# Designing a minibinder against a conifer SCP domain protein

The target was an SCP domain-containing protein from the conifers (Pinidae), possibly one domain of a longer chain. The site ran along an exposed strand edge and took in neighbouring loops and helices. All structures and binding effects here came from model predictions, not experiments.

Target sequence: MGELNLLFIVSIHVFLMSTAGWKLLGVTAAEAAMLDVTEAFLDAHNKERATLVGVPPLRWNNGIASYASRFARSQRDHDHCEMKQSGTGKYGENLLWGKGRPMTPSEAVQSWIDEKKFYDYKTNSCLQADQHCGVYTQVVWKNSTELGCALVSCDKGDITFVVCNYSPPGNIVGERPY

Starting binder: MKYKTVSKDGTTIWRYLEKTPNGPFLHTLKKVRTPDGQELITRVRAPPSEEEFEKLKKEMEKQ

Predicted structure:
Amino acid sequence: MGELNLLFIVSIHVFLMSTAGWKLLGVTAAEAAMLDVTEAFLDAHNKERATLVGVPPLRWNNGIASYASRFARSQRDHDHCEMKQSGTGKYGENLLWGKGRPMTPSEAVQSWIDEKKFYDYKTNSCLQADQHCGVYTQVVWKNSTELGCALVSCDKGDITFVVCNYSPPGNIVGERPY
Amino acid sequence: MKYKTVSKDGTTIWRYLEKTPNGPFLHTLKKVRTPDGQELITRVRAPPSEEEFEKLKKEMEKQ
């Protein structure tokens, strides 16, 4: 009786201290939230891209996402979510700054997609001189293949700052998005 | 090198040219106020078209 109970107790302790034990518990809340954010950015882009003939889905790229994240965190930590450029020109880049309530990744991407109403496919131009549509055309740019995004907040969620980076860059002069 | 345009619906657009080792880039910022009172600013960074570049030069000459 006592010998079996001791062996059982030791076996439970060995399992709980094992690599297998902590791996079964191993996705943190922070990791799950990051995967959810990644999926939301990617799905919002790819849902719109799927409505267009010949525009393949984007793939997530962790290196591009790390670039986006470092930039977004720098703006949060050092510049109060100020809307500055990332500075390299290596990637296509869409930015969003929102104030008044928290924004989700899907809402941020949708605000870029909403500029579709200003895009004229026939002329490959924006319809009004005092408008732009470049955030939309980057979302749907057929020759961009990889995406990385980040979202940060300032002022306890009153300000949301979003960056998405695209490789290869879109909005190439003389080329059509699709 | 900046200029500002205000649309009939109150949308504000800022444009400026950035020089980089990879060539010039046009930044276009758009500010709107949503019906629920949120302020949104979006920015796209893209190479300027020849037409956009010439328009920016003309607008800067007015300043």

The 63-residue binder paired its fourth strand with target Leu95, Trp97 and Lys99 through backbone hydrogen bonds. Below, residues numbered up to 63 are the binder's and higher numbers are the target's. Each design was built on and compared with the best one so far, called the template.

## The paired strand and its neighbours

The variant with Leu40Ile and Val44Thr, both in the fourth strand, showed a predicted gain in affinity. Ile40 kept leucine's contact with target Met103 and added Leu96. Thr44 still packed against Gly134 and Val135, but also hydrogen bonded to Asn94, Asn171 and the Glu93 backbone. Threonine is shaped like valine but carries a hydroxyl, which plausibly suited this partly polar spot. The design became the template.

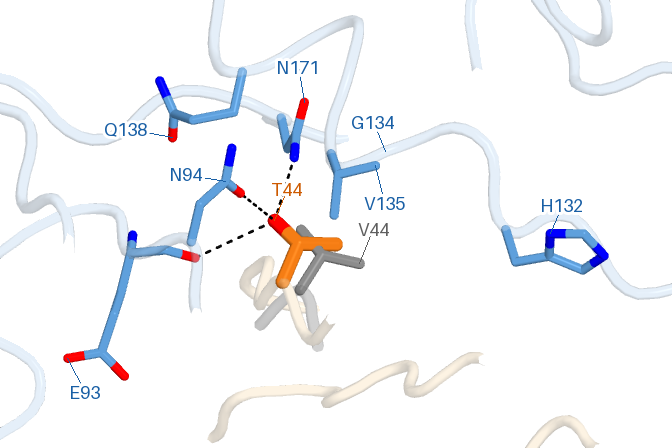
Val44Thr near target Glu93, Asn94, Gly134, Val135 and Asn171, with the old side chain gray, the new one orange and target residues blue. Throughout, dashed lines are the polar contacts of just the one model drawn; the discussion ignores those that don't recur across predictions.

When Ile13Thr, Arg43Gly and Arg45Pro were applied, predicted binding stayed flat. Thr13, in the second strand, lost target His132. Gly43 kept its backbone pairing with Leu95 but gave up a salt bridge to Glu93. Pro45, lacking an amide hydrogen, lost the backbone pairing with Glu93 and packed against it and Gln85 instead. New contacts from binder Glu18 and Thr20 may have compensated. The template stayed.

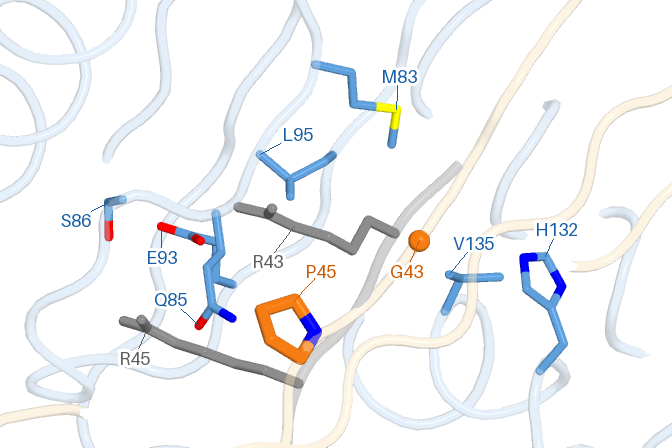
Arg43Gly and Arg45Pro with target Met83, Gln85, Glu93 and Leu95.

With Thr5Val and Ala46Val, the binder was expected to hold the target about as before. Thr5, in the first strand, had only grazed target Asp130, and Val46 rested against Asn171 as alanine had. The added hydrophobicity found no new partner, and neither replacement was kept.

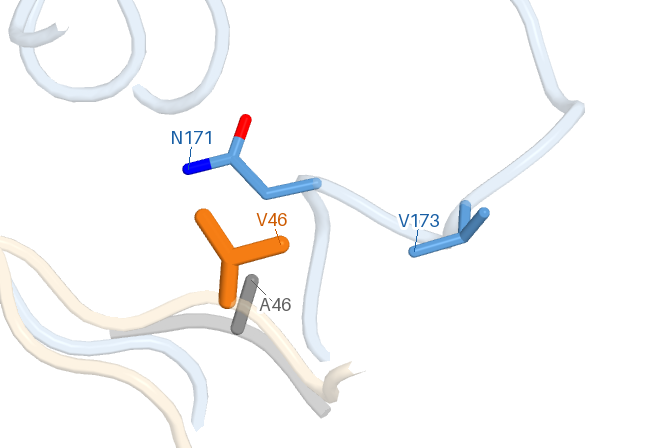
Ala46Val beside target Asn171 and Val173.

Arg15Tyr with Arg45Pro pushed predicted binding sharply downward. Arg15, in the second strand, had hydrogen bonded to the target's Asp130 backbone and packed against Gln131, whereas tyrosine only skimmed that loop. Pro45 hardly reached Glu93, and binder Thr20 and Pro21 lost their hold on Thr88 and Gly89. Proline had been tolerated in different company, which cast suspicion on Tyr15 without isolating it.

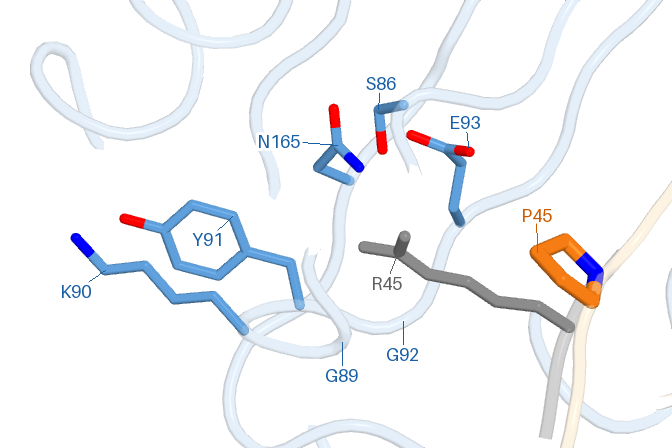
Arg45Pro near target Ser86, Tyr91 and Glu93.

Arg45Ser alone gave a computed gain in affinity. Serine gave up arginine's hydrogen bonds to target Ser86 and the Tyr91 backbone but, unlike proline, preserved the backbone pairing with Glu93. Farther away, binder Ser7 and Asp9 gained hydrogen bonds to Gln131. The long side chain was evidently dispensable, and removing it perhaps let the binder settle better. This became the template.

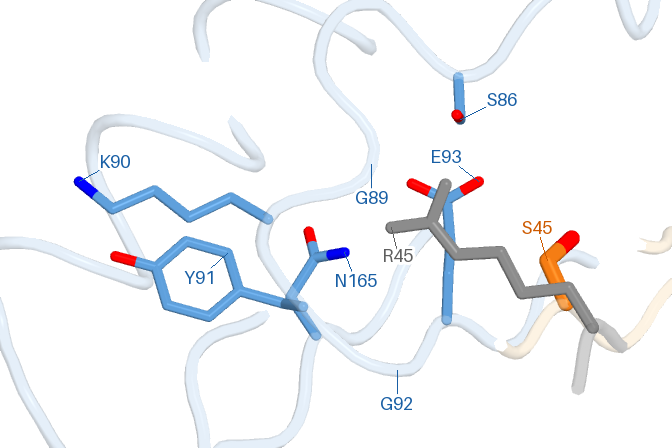
Arg45Ser near target Ser86, Tyr91 and Glu93.

Once Lys8Tyr and Arg43Lys were introduced, modelled binding went down. Tyr8, in a loop, reached target Gln128, where lysine had only brushed Ala129 and Asp130. Lys43 hydrogen bonded to Gln85 but lost arginine's links to the Glu93 side chain and Lys84 backbone, so keeping the charge did not keep the geometry. Gly43 had shed the same salt bridge without a net penalty, however, so that loss was an incomplete explanation.

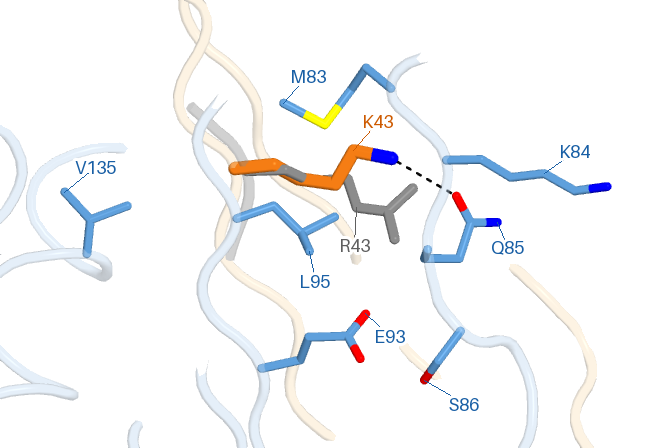
Arg43Lys with target Met83, Lys84, Gln85, Glu93 and Leu95.

## The flanking loops

With His27Pro and Glu52Asp, the binder was predicted to bind far less avidly. His27 had made little contact, but it sat in the third strand, where proline could disrupt the binder's own sheet. The pose shifted, and helix position 52 moved from target Val173 to Ser125. Strand distortion was a plausible cause, though the replacements were not separated.

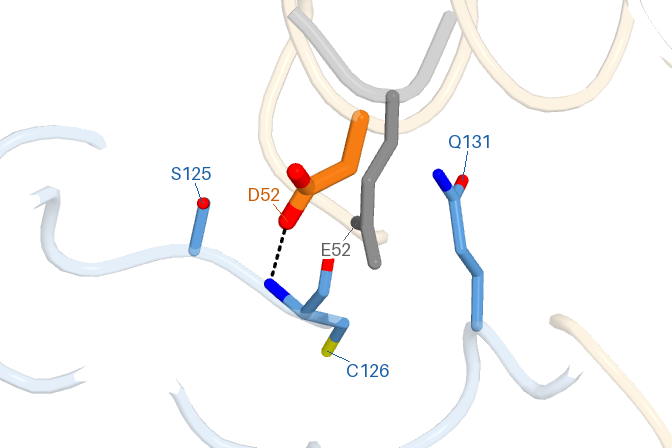
Glu52Asp near target Ser125, Cys126 and Gln131, with the old binder laid onto the new pose.

Thr11Val, in the second strand, nudged nothing into firm contact and sent predicted binding downward. Threonine had grazed target Gln131, and valine grazed Asp130. Binder Ser7 and Asp9 lost their hydrogen bonds to Gln131, so the hydroxyl may have helped position that part of the binder indirectly.

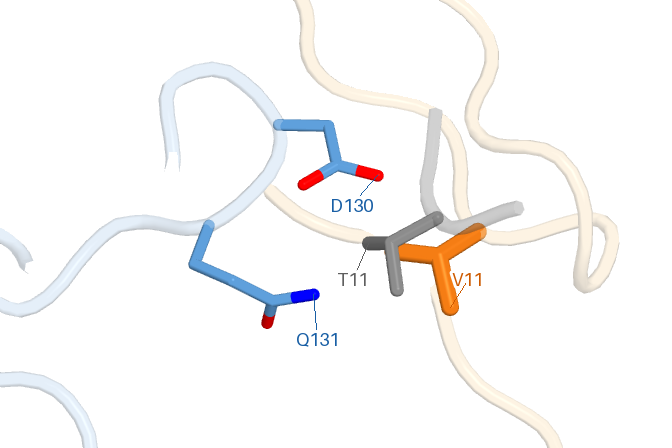
Thr11Val beside target Asp130 and Gln131.

The variant combining Thr11Ser, Phe25Asn and Glu39Ala showed a large predicted loss in affinity. Ser11 had no lasting target contact. Phe25, in the third strand, had lain against target Ser86 and Gly89, while asparagine scarcely reached Gly89. Ala39 kept the backbone pairing with Lys99 but lost glutamate's packing against Trp97. Glycine leaves backbone exposed for a flat ring to cover, so losing Phe25 could have been costly, but the blame could not be divided.

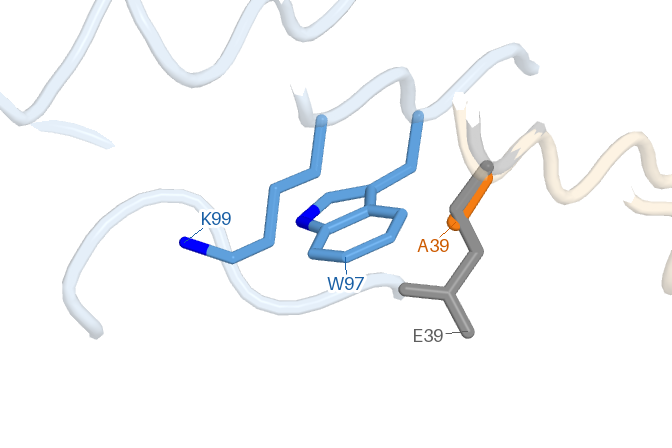
Glu39Ala with target Trp97 and Lys99.

When Ile13Thr and Thr20Ser were applied, computed binding fell. Thr13 kept target His132 but lost Gln131. Ser20, in the loop after the second strand, still hydrogen bonded to the Thr88 backbone but no longer packed against Gly89. Both replacements trimmed nonpolar surface, which may have loosened the fit.

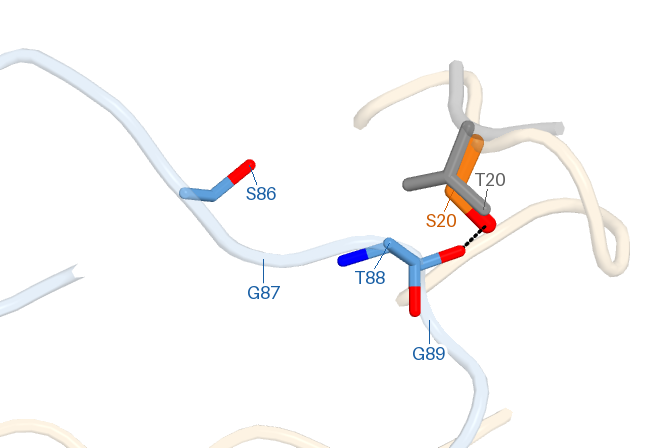
Thr20Ser along the target loop from Ser86 to Gly89.

With Ser7Ala and Gln38Met, the binder was expected to bind much as before. Ala7 lost serine's hydrogen bond to target Gln131. Met38, in the fourth strand, gave up hydrogen bonding to Arg101 but extended its packing to Gly98 and Lys99, possibly an even trade. The template remained the one with Ile40, Thr44 and Ser45.

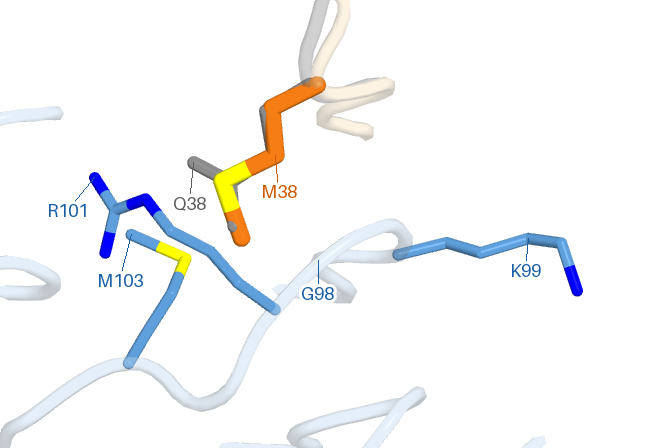
Gln38Met among target Gly98, Lys99, Arg101 and Met103.

## Around target His132 and Glu93

Together, Lys30Ile, Pro48Ala and Gln63Leu pushed predicted binding upward. Lys30, in the third strand, had formed a salt bridge with target Glu115 and hydrogen bonds to Gln131 and the His132 backbone. Isoleucine simply packed against His132, and positions 48 and 63 had no stable target contact before or after. Isoleucine favors strands and is cheaper to bury than lysine, but the contacts did not clearly explain the gain. Ser7 and Asp9 even lost Gln131, showing that those bonds were not essential. All three replacements entered the template.

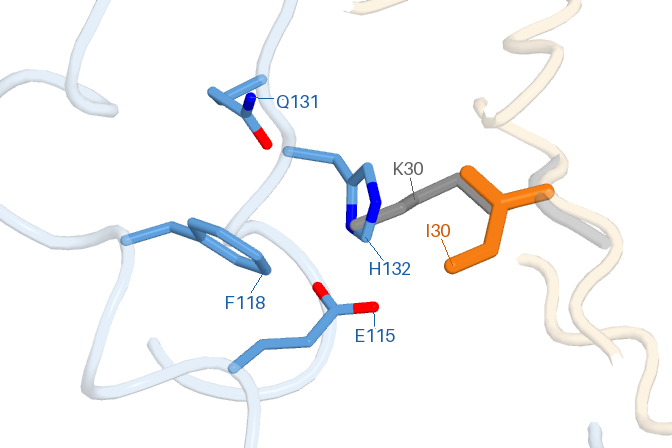
Lys30Ile near target Glu115, Gln131 and His132.

Ser45Glu produced a large computed loss in affinity. The backbone pairing survived, but the new carboxylate sat close to target Glu93, and the salt bridge from binder Arg43 to that residue disappeared. Repulsion between like charges was the likely reason, consistent with both arginine and serine being accommodated here.

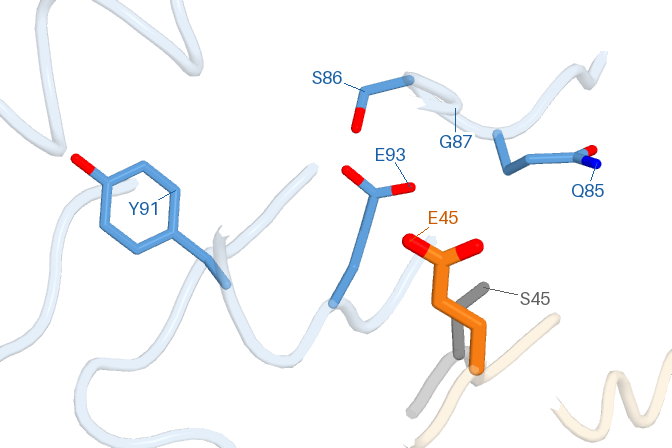
Ser45Glu near target Gln85, Ser86 and Glu93.

When Ile30Lys and Ile41Phe were applied, modelled binding stayed level. Lys30 recovered its polar contacts, including the salt bridge to target Glu115. Phe41 packed against Met83 and Trp97 and paired with the Trp97 backbone, just like isoleucine. Unless the replacements offset each other, both positions had some latitude, which weakened the case for crediting Ile30 alone with the earlier gain. The template was unchanged.

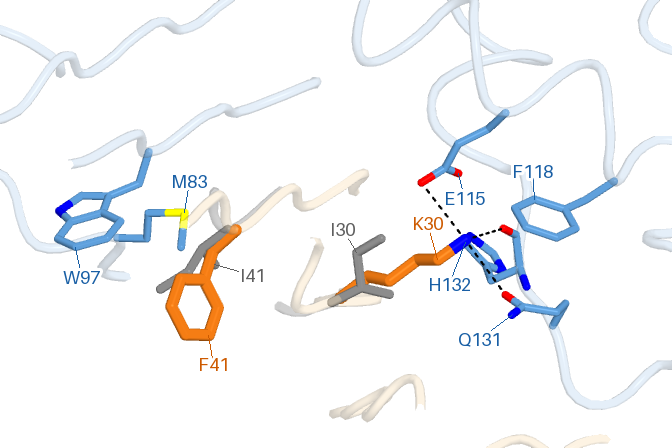
Ile41Phe and Ile30Lys with target Met83, Trp97, Glu115 and His132.

## The loop facing target Thr88, and the strand facing Met103

With Ser7Ala, Asn22Ala and Glu52Lys, the binder was predicted to bind less avidly. Ala7 still touched target Asp130, and Lys52 added Gly174 to the Val173 contact. Ala22 lost asparagine's hydrogen bond to the Thr88 backbone, and neighbouring Thr20 and Pro21 also lost contacts with that loop. Asn22 may have braced the binder's loop, though it was not tested alone.

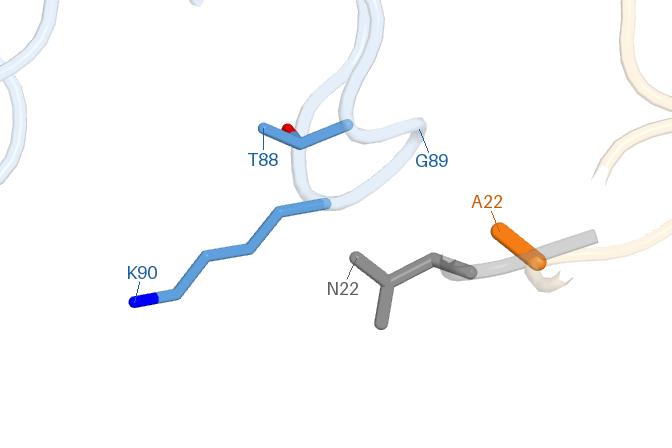
Asn22Ala beside target Thr88, Gly89 and Lys90.

Lys19Arg, in the second strand, moved predicted binding downward. Neither side chain made a lasting contact with the target. Elsewhere, binder Ile13 traded Gln131 for Asp130, and Ser7 lost Asp130. These small shifts offered no clear explanation.

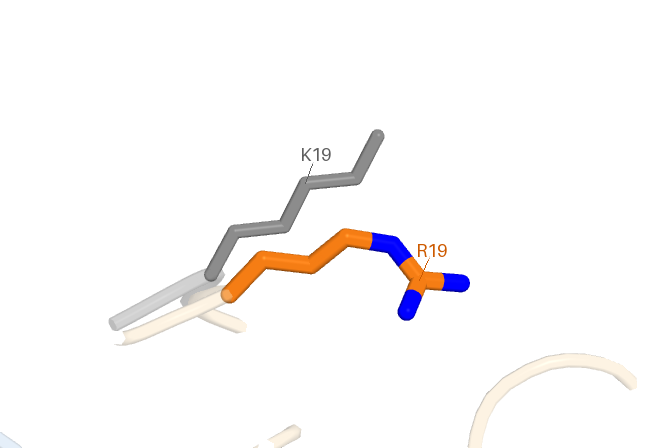
Lys19Arg, with no target residue close enough to be drawn.

The reversion Ile40Leu showed essentially no change in predicted affinity. Leucine lost target Leu96 but kept Met103. This pointed to Thr44 as the likelier source of the first design's gain, although the background had changed since then. Ile40 stayed.

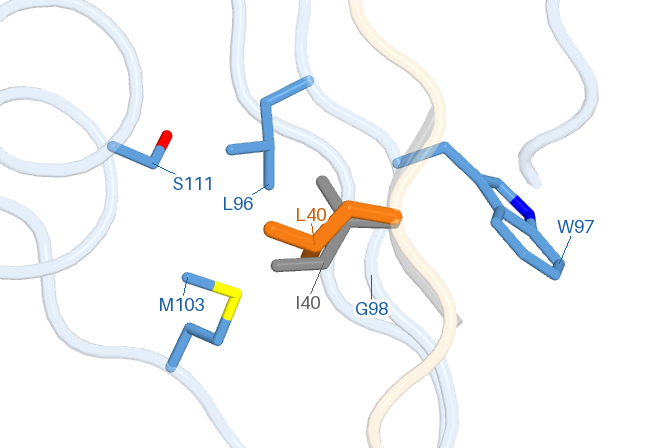
Ile40Leu with target Leu96 and Met103.

When Ile40Phe was applied, computed binding again stayed flat. The ring touched target Met103 but not Leu96, while binder Asp36 lost its salt bridge to Arg101 and Gln38 lost some of its contacts. The position apparently accepted various hydrophobic shapes without rewarding extra bulk, and the template stood.

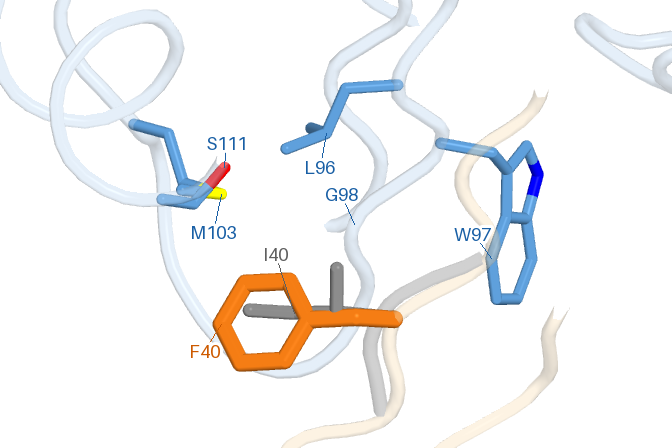
Ile40Phe with target Leu96 and Met103.

## What the target wanted

The best design carried Lys30Ile, Leu40Ile, Val44Thr, Arg45Ser, Pro48Ala and Gln63Leu. It was predicted to bind far better than the starting binder, with a confidently modelled interface.

Final binder: MKYKTVSKDGTTIWRYLEKTPNGPFLHTLIKVRTPDGQEIITRTSAPASEEEFEKLKKEMEKL

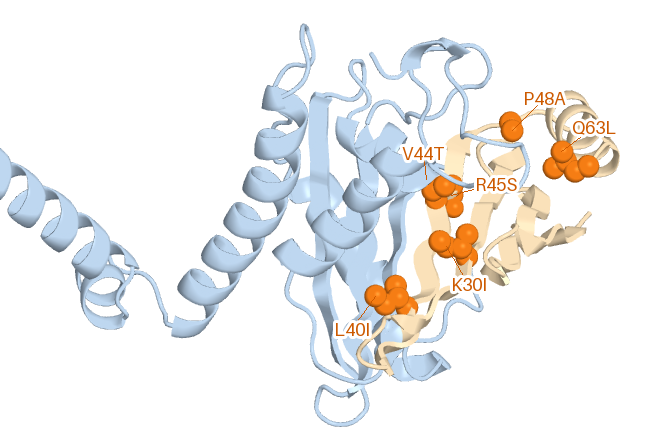
The whole final complex, with the target pale blue, the binder pale orange and side chains that differ from the start as orange spheres.

The predictions favored an interface built on backbone pairing between binder positions 39, 41, 43 and 45 and the target strand from Glu93 to Lys99. Along it, they favored hydrophobic side chains at 40 and 41, facing Met103 and Trp97, with some freedom of shape. Threonine at 44 combined packing with hydrogen bonds to Asn94 and Asn171, and small, neutral serine did best at 45. Arginine at 43 supplied a salt bridge to Glu93, though one design managed without it.

On the flanks, the predictions favored keeping Thr20, Asn22 and Phe25 against the target's Thr88 and Gly89, and Ile13 and Arg15 against the Gln131 loop, although this evidence came from combined replacements. Position 30 appeared to accept isoleucine or lysine. Thr11 and Lys19 were best left alone despite little direct contact.

The clearest thing to avoid was a negative charge at 45, beside target Glu93. Proline at 27, tyrosine at 15 and asparagine at 25 were also suspect, each having appeared in a design with a large predicted loss.